Client: My target is the PRD domain of Escherichia coli stationary phase-inducible protein CsiE: ARNFYDDTNLQALVNLCSRRLQKRFESRDIHFLCLYLQYCLLQHHAGITPQFNPLQRRWAESCLEFQVAQEIGRHWQRRALQPVPPDEPLFMALLFSMLRVPDPLR

The starting design is a 92-residue minibinder: PSEKDKEEYRKRIVKLRPEHVEVDAEFEDTMDEIIELDRKIKALERDGNGDKALIAKYKAQFKEKMNRIFYLVHRSQEIALEIEAKEEAIAQ

How does it sit?

Consultant: The structures are modelled, so every binding effect here is a prediction rather than a measurement. On binder helix 1, Glu28 and Asp32 form salt bridges with target Arg28, while Met31, Ile34 and Ile35 gather around target Phe32. On helix 2, Phe70 meets target Tyr36, His45 and Phe91, and Val73 rests in a hydrophobic patch of target Phe91, Leu94, Leu95 and Met98. Binder His74 and Gln77 hydrogen-bond to target Gln56. Each round is compared with the reference, the best design so far.

Client: Does Met66Trp/Ile69Arg/Gln77Ile sacrifice binding strength?

Consultant: Yes, predicted strength falls sharply. Binder Trp66 and Arg69 both hydrogen-bond to target Gln43, but Ile77 cannot keep the bond to target Gln56. Arg69 also puts a charge against target Phe32 and Phe91, which may be costly, though no single change can be blamed.

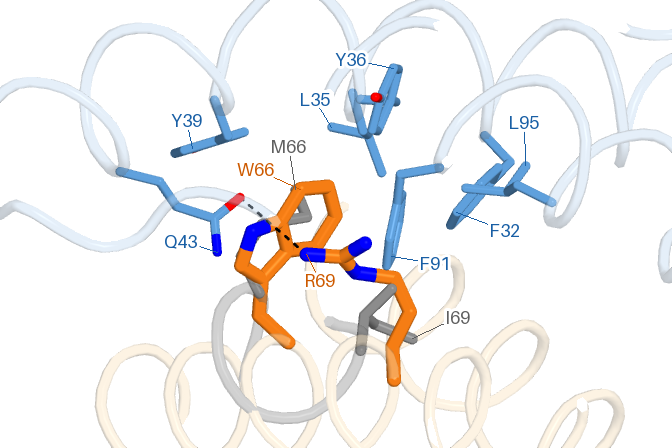
Met66Trp and Ile69Arg near target Phe32, Tyr39, Gln43 and Phe91, with old side chains gray, new ones orange and target residues blue. Only one of the repeated predictions is pictured each time, with dashes for its possible hydrogen bonds; the text counts only contacts that most of the models share.

Client: Does Asp38Gln/Ile69Trp/Phe70Ala weaken or strengthen binding?

Consultant: Neither; predicted binding is about steady, and the reference stays. Binder Ala70 loses target Tyr36 and His45, while Trp69 spreads onto target Tyr36, Phe91 and Leu95, and Gln38 hydrogen-bonds to target His31. The new ring may compensate for the one removed next door.

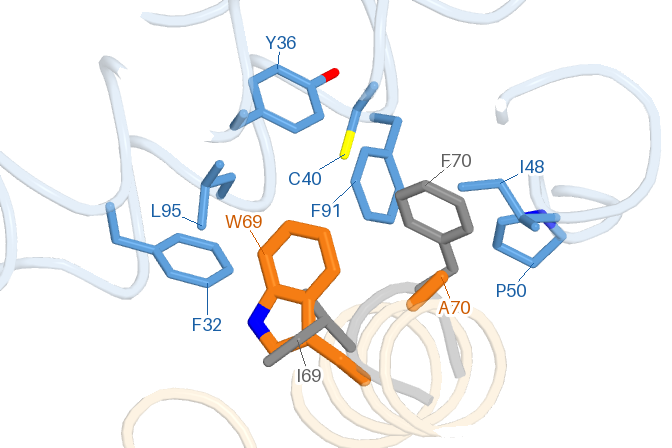
Phe70Ala and Ile69Trp with target Phe32, Tyr36, Phe91 and Leu95.

Client: Does Asp32Gln/Ile34Phe compromise recognition of the target?

Consultant: Yes, recognition is predicted to be compromised. Binder Phe34 keeps target Phe32 and adds Leu35, but neutral Gln32 only grazes target Arg28, where aspartate forms a salt bridge. Losing that charge pair plausibly outweighs the added hydrophobic contact.

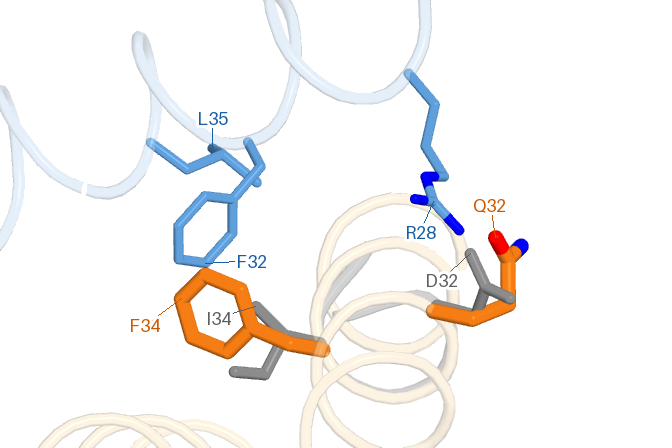
Ile34Phe and Asp32Gln with target Arg28, Phe32 and Leu35.

Client: If Asp24Ile/Phe70Asn/Leu81Tyr were made, would binding suffer?

Consultant: Yes, binding is expected to suffer. Binder Ile24 picks up target Pro104, but Asn70 retains only target Phe91, and Tyr81 loses target Gln56. The hydrogen bond from binder His74 to that glutamine also disappears. This time no new ring at position 69 covers for the missing phenylalanine, which may matter.

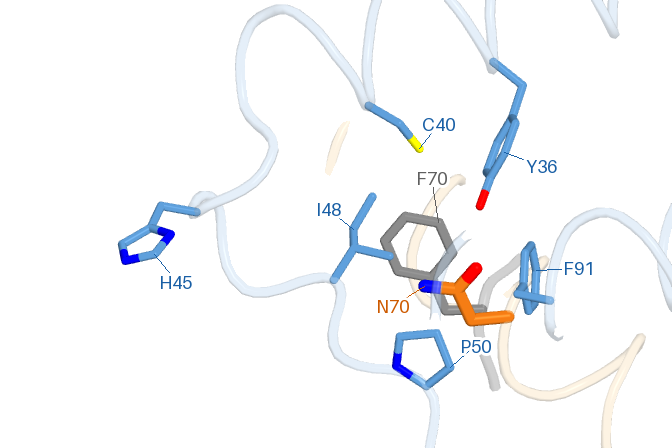
Phe70Asn with target Tyr36, His45 and Phe91.

Client: Would Asn67Gln/Phe70Tyr be considered affinity-maturing?

Consultant: Yes, it matures predicted affinity and becomes the reference. Binder Tyr70 keeps a ring against target Tyr36 and Phe91, reaches Ile48 and Thr49 in a target loop, and hydrogen-bonds to target Glu88. Binder Gln67 settles against target Ile48, which asparagine only brushes. Tyrosine seems suited to an aromatic site with a polar rim, although either change could contribute.

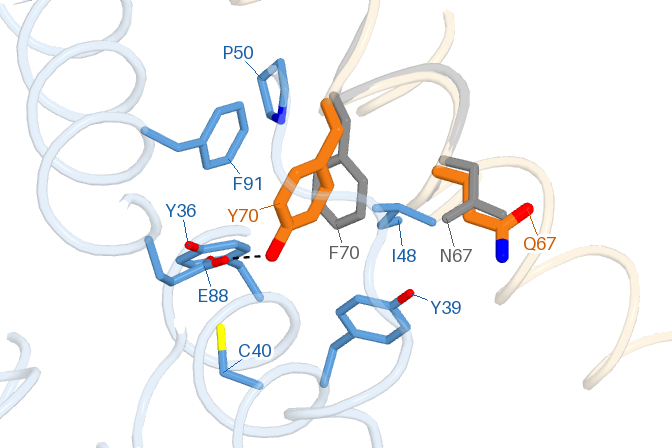
Phe70Tyr and Asn67Gln with target Tyr36, Ile48, Glu88 and Phe91.

Client: What is the outcome of Gln67Asn/His74Asn/Glu78Gln on complex formation?

Consultant: Complex formation is predicted to be favoured, and this becomes the reference. Binder Gln78 hydrogen-bonds to target Gln56, which glutamate hardly meets. Binder Asn74 keeps histidine's bond to Gln56 but gives up the one to the backbone of target Gln51. The restored Asn67 hydrogen-bonds to target Tyr39. Amides both donate and accept hydrogen bonds, so a cluster of them may suit the target's glutamine.

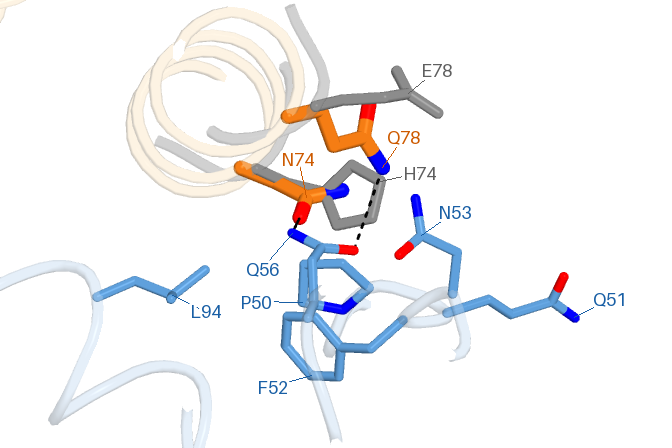
His74Asn and Glu78Gln with target Pro50, Gln51, Phe52 and Gln56.

Client: Does Lys15Leu/Asp24Asn/Lys52Gln sacrifice binding strength?

Consultant: No, predicted strength is roughly preserved, and the reference is unchanged. Binder positions 15 and 52 have no lasting target contact before or after, and position 24 only skims target Met98. Binder Ile35 and Met66 shed some contact without evident cost.

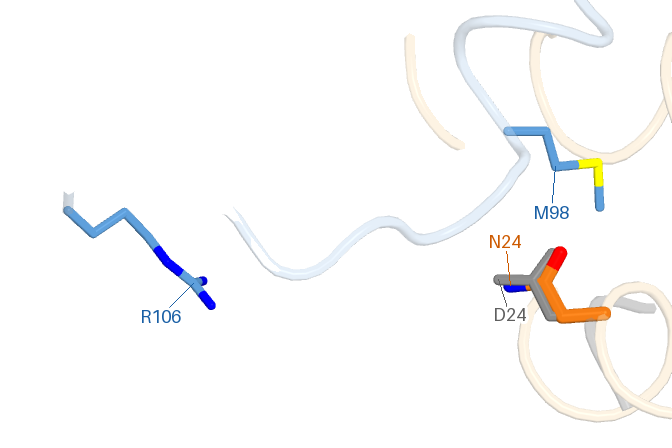
Asp24Asn with target Met98 and Arg106.

Client: Does Lys15Leu/Asp24Asn/Phe62Tyr weaken or strengthen binding?

Consultant: Neither; modelled binding stays about level, so nothing carries forward. Binder Phe62 lies against target Leu35 and Tyr39, whereas Tyr62 only grazes them, and positions 15 and 24 remain peripheral. Binder Met66 gains target Leu35, perhaps offsetting the looser ring.

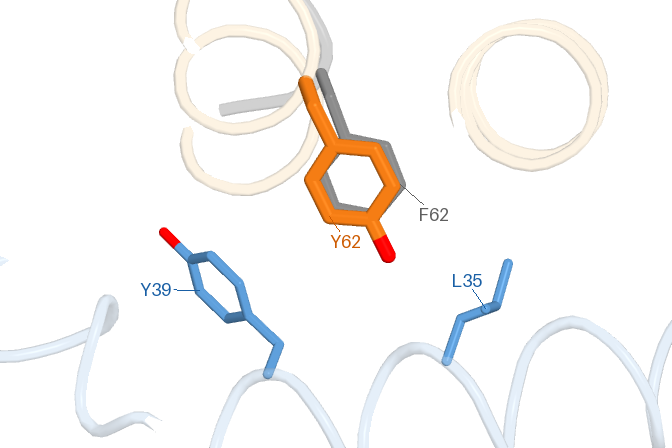
Phe62Tyr with target Leu35 and Tyr39.

Client: Does Asp24Asn/Phe62Tyr alone compromise recognition?

Consultant: No, predicted recognition is essentially unaffected, and the reference holds. Here binder Asn24 rests on target Met98, and Tyr62 keeps target Tyr39 while losing Leu35. The similar result with and without Lys15Leu suggests that this change matters little in this setting.

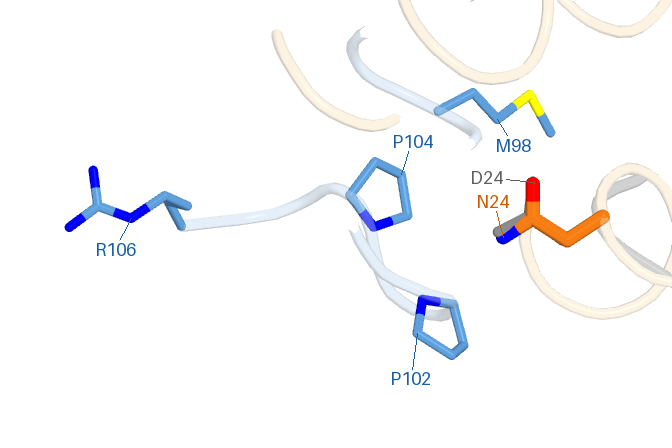
Asp24Asn with target Met98, Pro102, Pro104 and Arg106.

Client: If Asn67Asp/Ile69Ala were made, would binding suffer?

Consultant: Yes, computed binding suffers. Binder Asp67 retains the hydrogen bond to target Tyr39 and the contact with Ile48, but Ala69 scarcely reaches target Phe32, which binder Ile35 also leaves. Thinner hydrophobic cover on that ring is a likely cause, though the new charge could contribute.

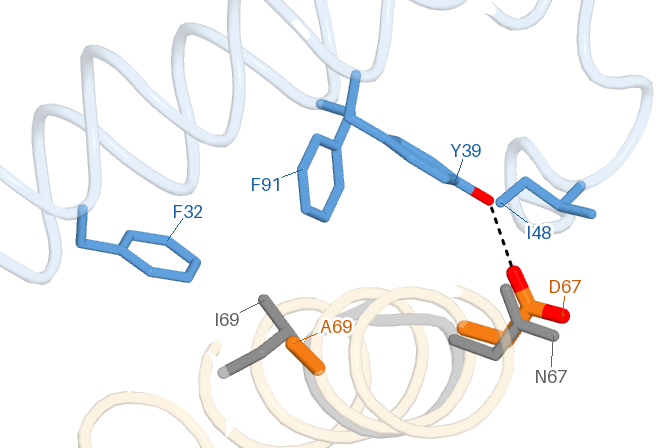
Asn67Asp and Ile69Ala with target Phe32, Tyr39 and Ile48.

Client: Would Phe27Lys/Met31Phe/Gln77Asn count as affinity-maturing?

Consultant: No, predicted affinity stays about flat, and the changes are not kept. Binder Lys27 gives up target Leu95 and Leu99, but Phe31 touches both, possibly compensating. The shorter Asn77 still hydrogen-bonds to target Gln56, though it loses target Trp59.

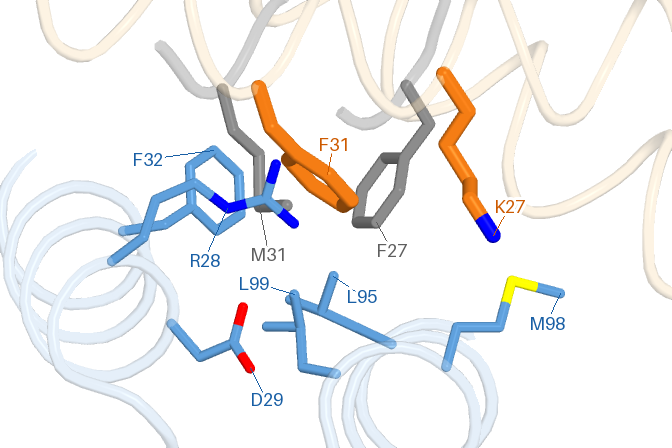
Met31Phe and Phe27Lys with target Phe32, Leu95, Met98 and Leu99.

Client: How does Lys15Leu/Phe27Arg/Lys52Gln affect complex formation?

Consultant: It is predicted to be slightly favoured, making this the reference. Binder Arg27 keeps target Met98 but loses Leu95 and Leu99, while binder Met31 gains target Arg28. Binder Leu15 and Gln52 make no persistent target contact. These contacts don't readily explain the small gain.

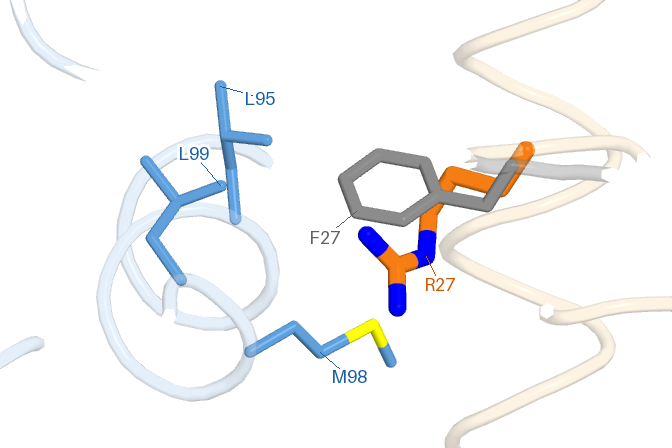
Phe27Arg with target Leu95, Met98 and Leu99.

Client: Does Met31Lys/Met66Phe/Gln77Asn sacrifice binding strength?

Consultant: No, expected strength is about preserved, and the reference stands. Binder Phe66 extends from target Phe32 to Leu35, Tyr36, Tyr39 and Cys40, but binder Tyr70 loses target Ile48 and Pro50. Binder Lys31 forms a salt bridge with target Asp29 while approaching the like-charged Arg28, and binder Asn77 keeps its bond to target Gln56. Gains and losses may cancel.

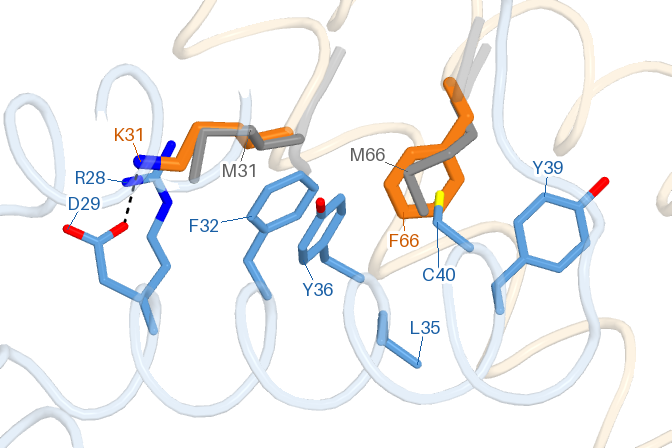
Met66Phe and Met31Lys with target Arg28, Asp29, Phe32, Tyr36 and Tyr39.

Client: Does Asp38Met/Val73Leu weaken or strengthen binding?

Consultant: It greatly weakens predicted binding. Binder Leu73 keeps target Leu94 and Leu95 but loses Phe91 and Met98. Binder Met38 keeps target Leu35 and reaches Phe4 and Tyr5, while binder Arg27 and Met31 lose contacts. Leucine may fit valine's site poorly, or methionine may draw the binder out of position; this round cannot separate them.

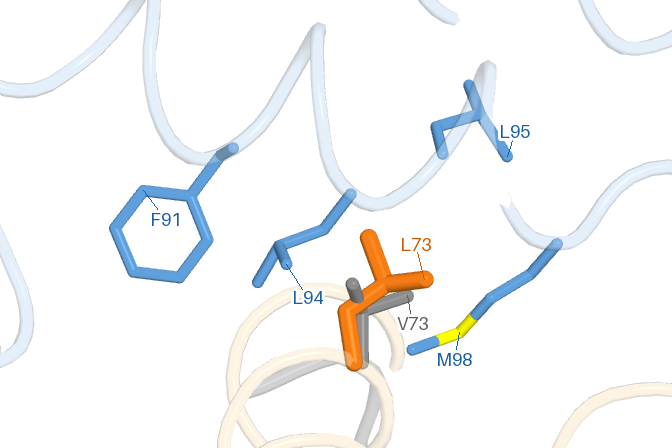
Val73Leu with target Phe91, Leu94, Leu95 and Met98.

Client: Does Glu28Gln/Met31Phe/Met66Gln compromise recognition?

Consultant: Yes, modelled recognition is compromised. Binder Gln28 replaces a salt bridge to target Arg28 with a hydrogen bond, and binder Phe31 loses touch with that arginine. Binder Gln66 leaves target Phe32 for the backbone of target His45. A looser hold on both the arginine and the aromatic ring could explain the decline.

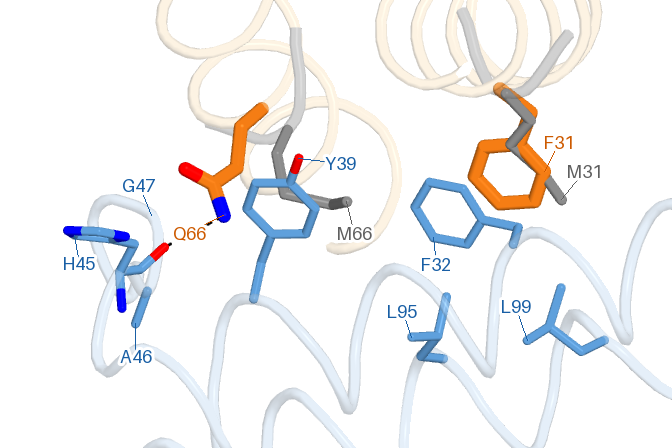
Met31Phe and Met66Gln with target Phe32, His45, Gly47 and Leu99.

Client: Which design is best overall?

Consultant: The reference from round twelve, predicted to bind far better than the start. It carries Lys15Leu/Phe27Arg/Lys52Gln/Phe70Tyr/His74Asn/Glu78Gln, with position 67 back at asparagine.

Its sequence is: PSEKDKEEYRKRIVLLRPEHVEVDAEREDTMDEIIELDRKIKALERDGNGDQALIAKYKAQFKEKMNRIYYLVNRSQQIALEIEAKEEAIAQ

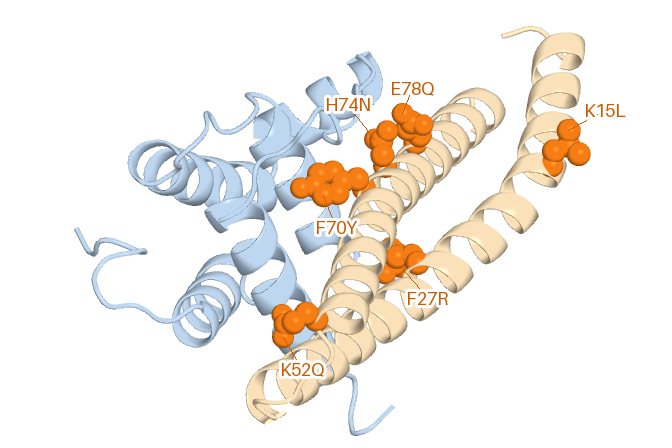
The final complex, with the target pale blue, the binder pale orange and side chains that differ from the start as orange spheres.

Client: What does this target want from a binder?

Consultant: Since the changes come in groups, individual preferences are inferences. On helix 2, the predictions favour tyrosine at 70, joining target Tyr36 and Phe91 and bonding to Glu88. They favour compact valine at 73 in the hydrophobic patch, and amides at 74, 77 and 78 around target Gln56. Hydrophobic side chains at 66 and 69 suit target Phe32, and larger rings are tolerated there in some combinations. On helix 1, they favour acids at 28 and 32 for target Arg28, while binder positions 27 and 31 are more permissive.

The changes to avoid are those found in designs with weaker predicted binding: neutralising either acid, glutamine at 66, alanine or arginine at 69, removing the ring at 70 without a nearby replacement, isoleucine at 77, and leucine at 73 paired with methionine at 38.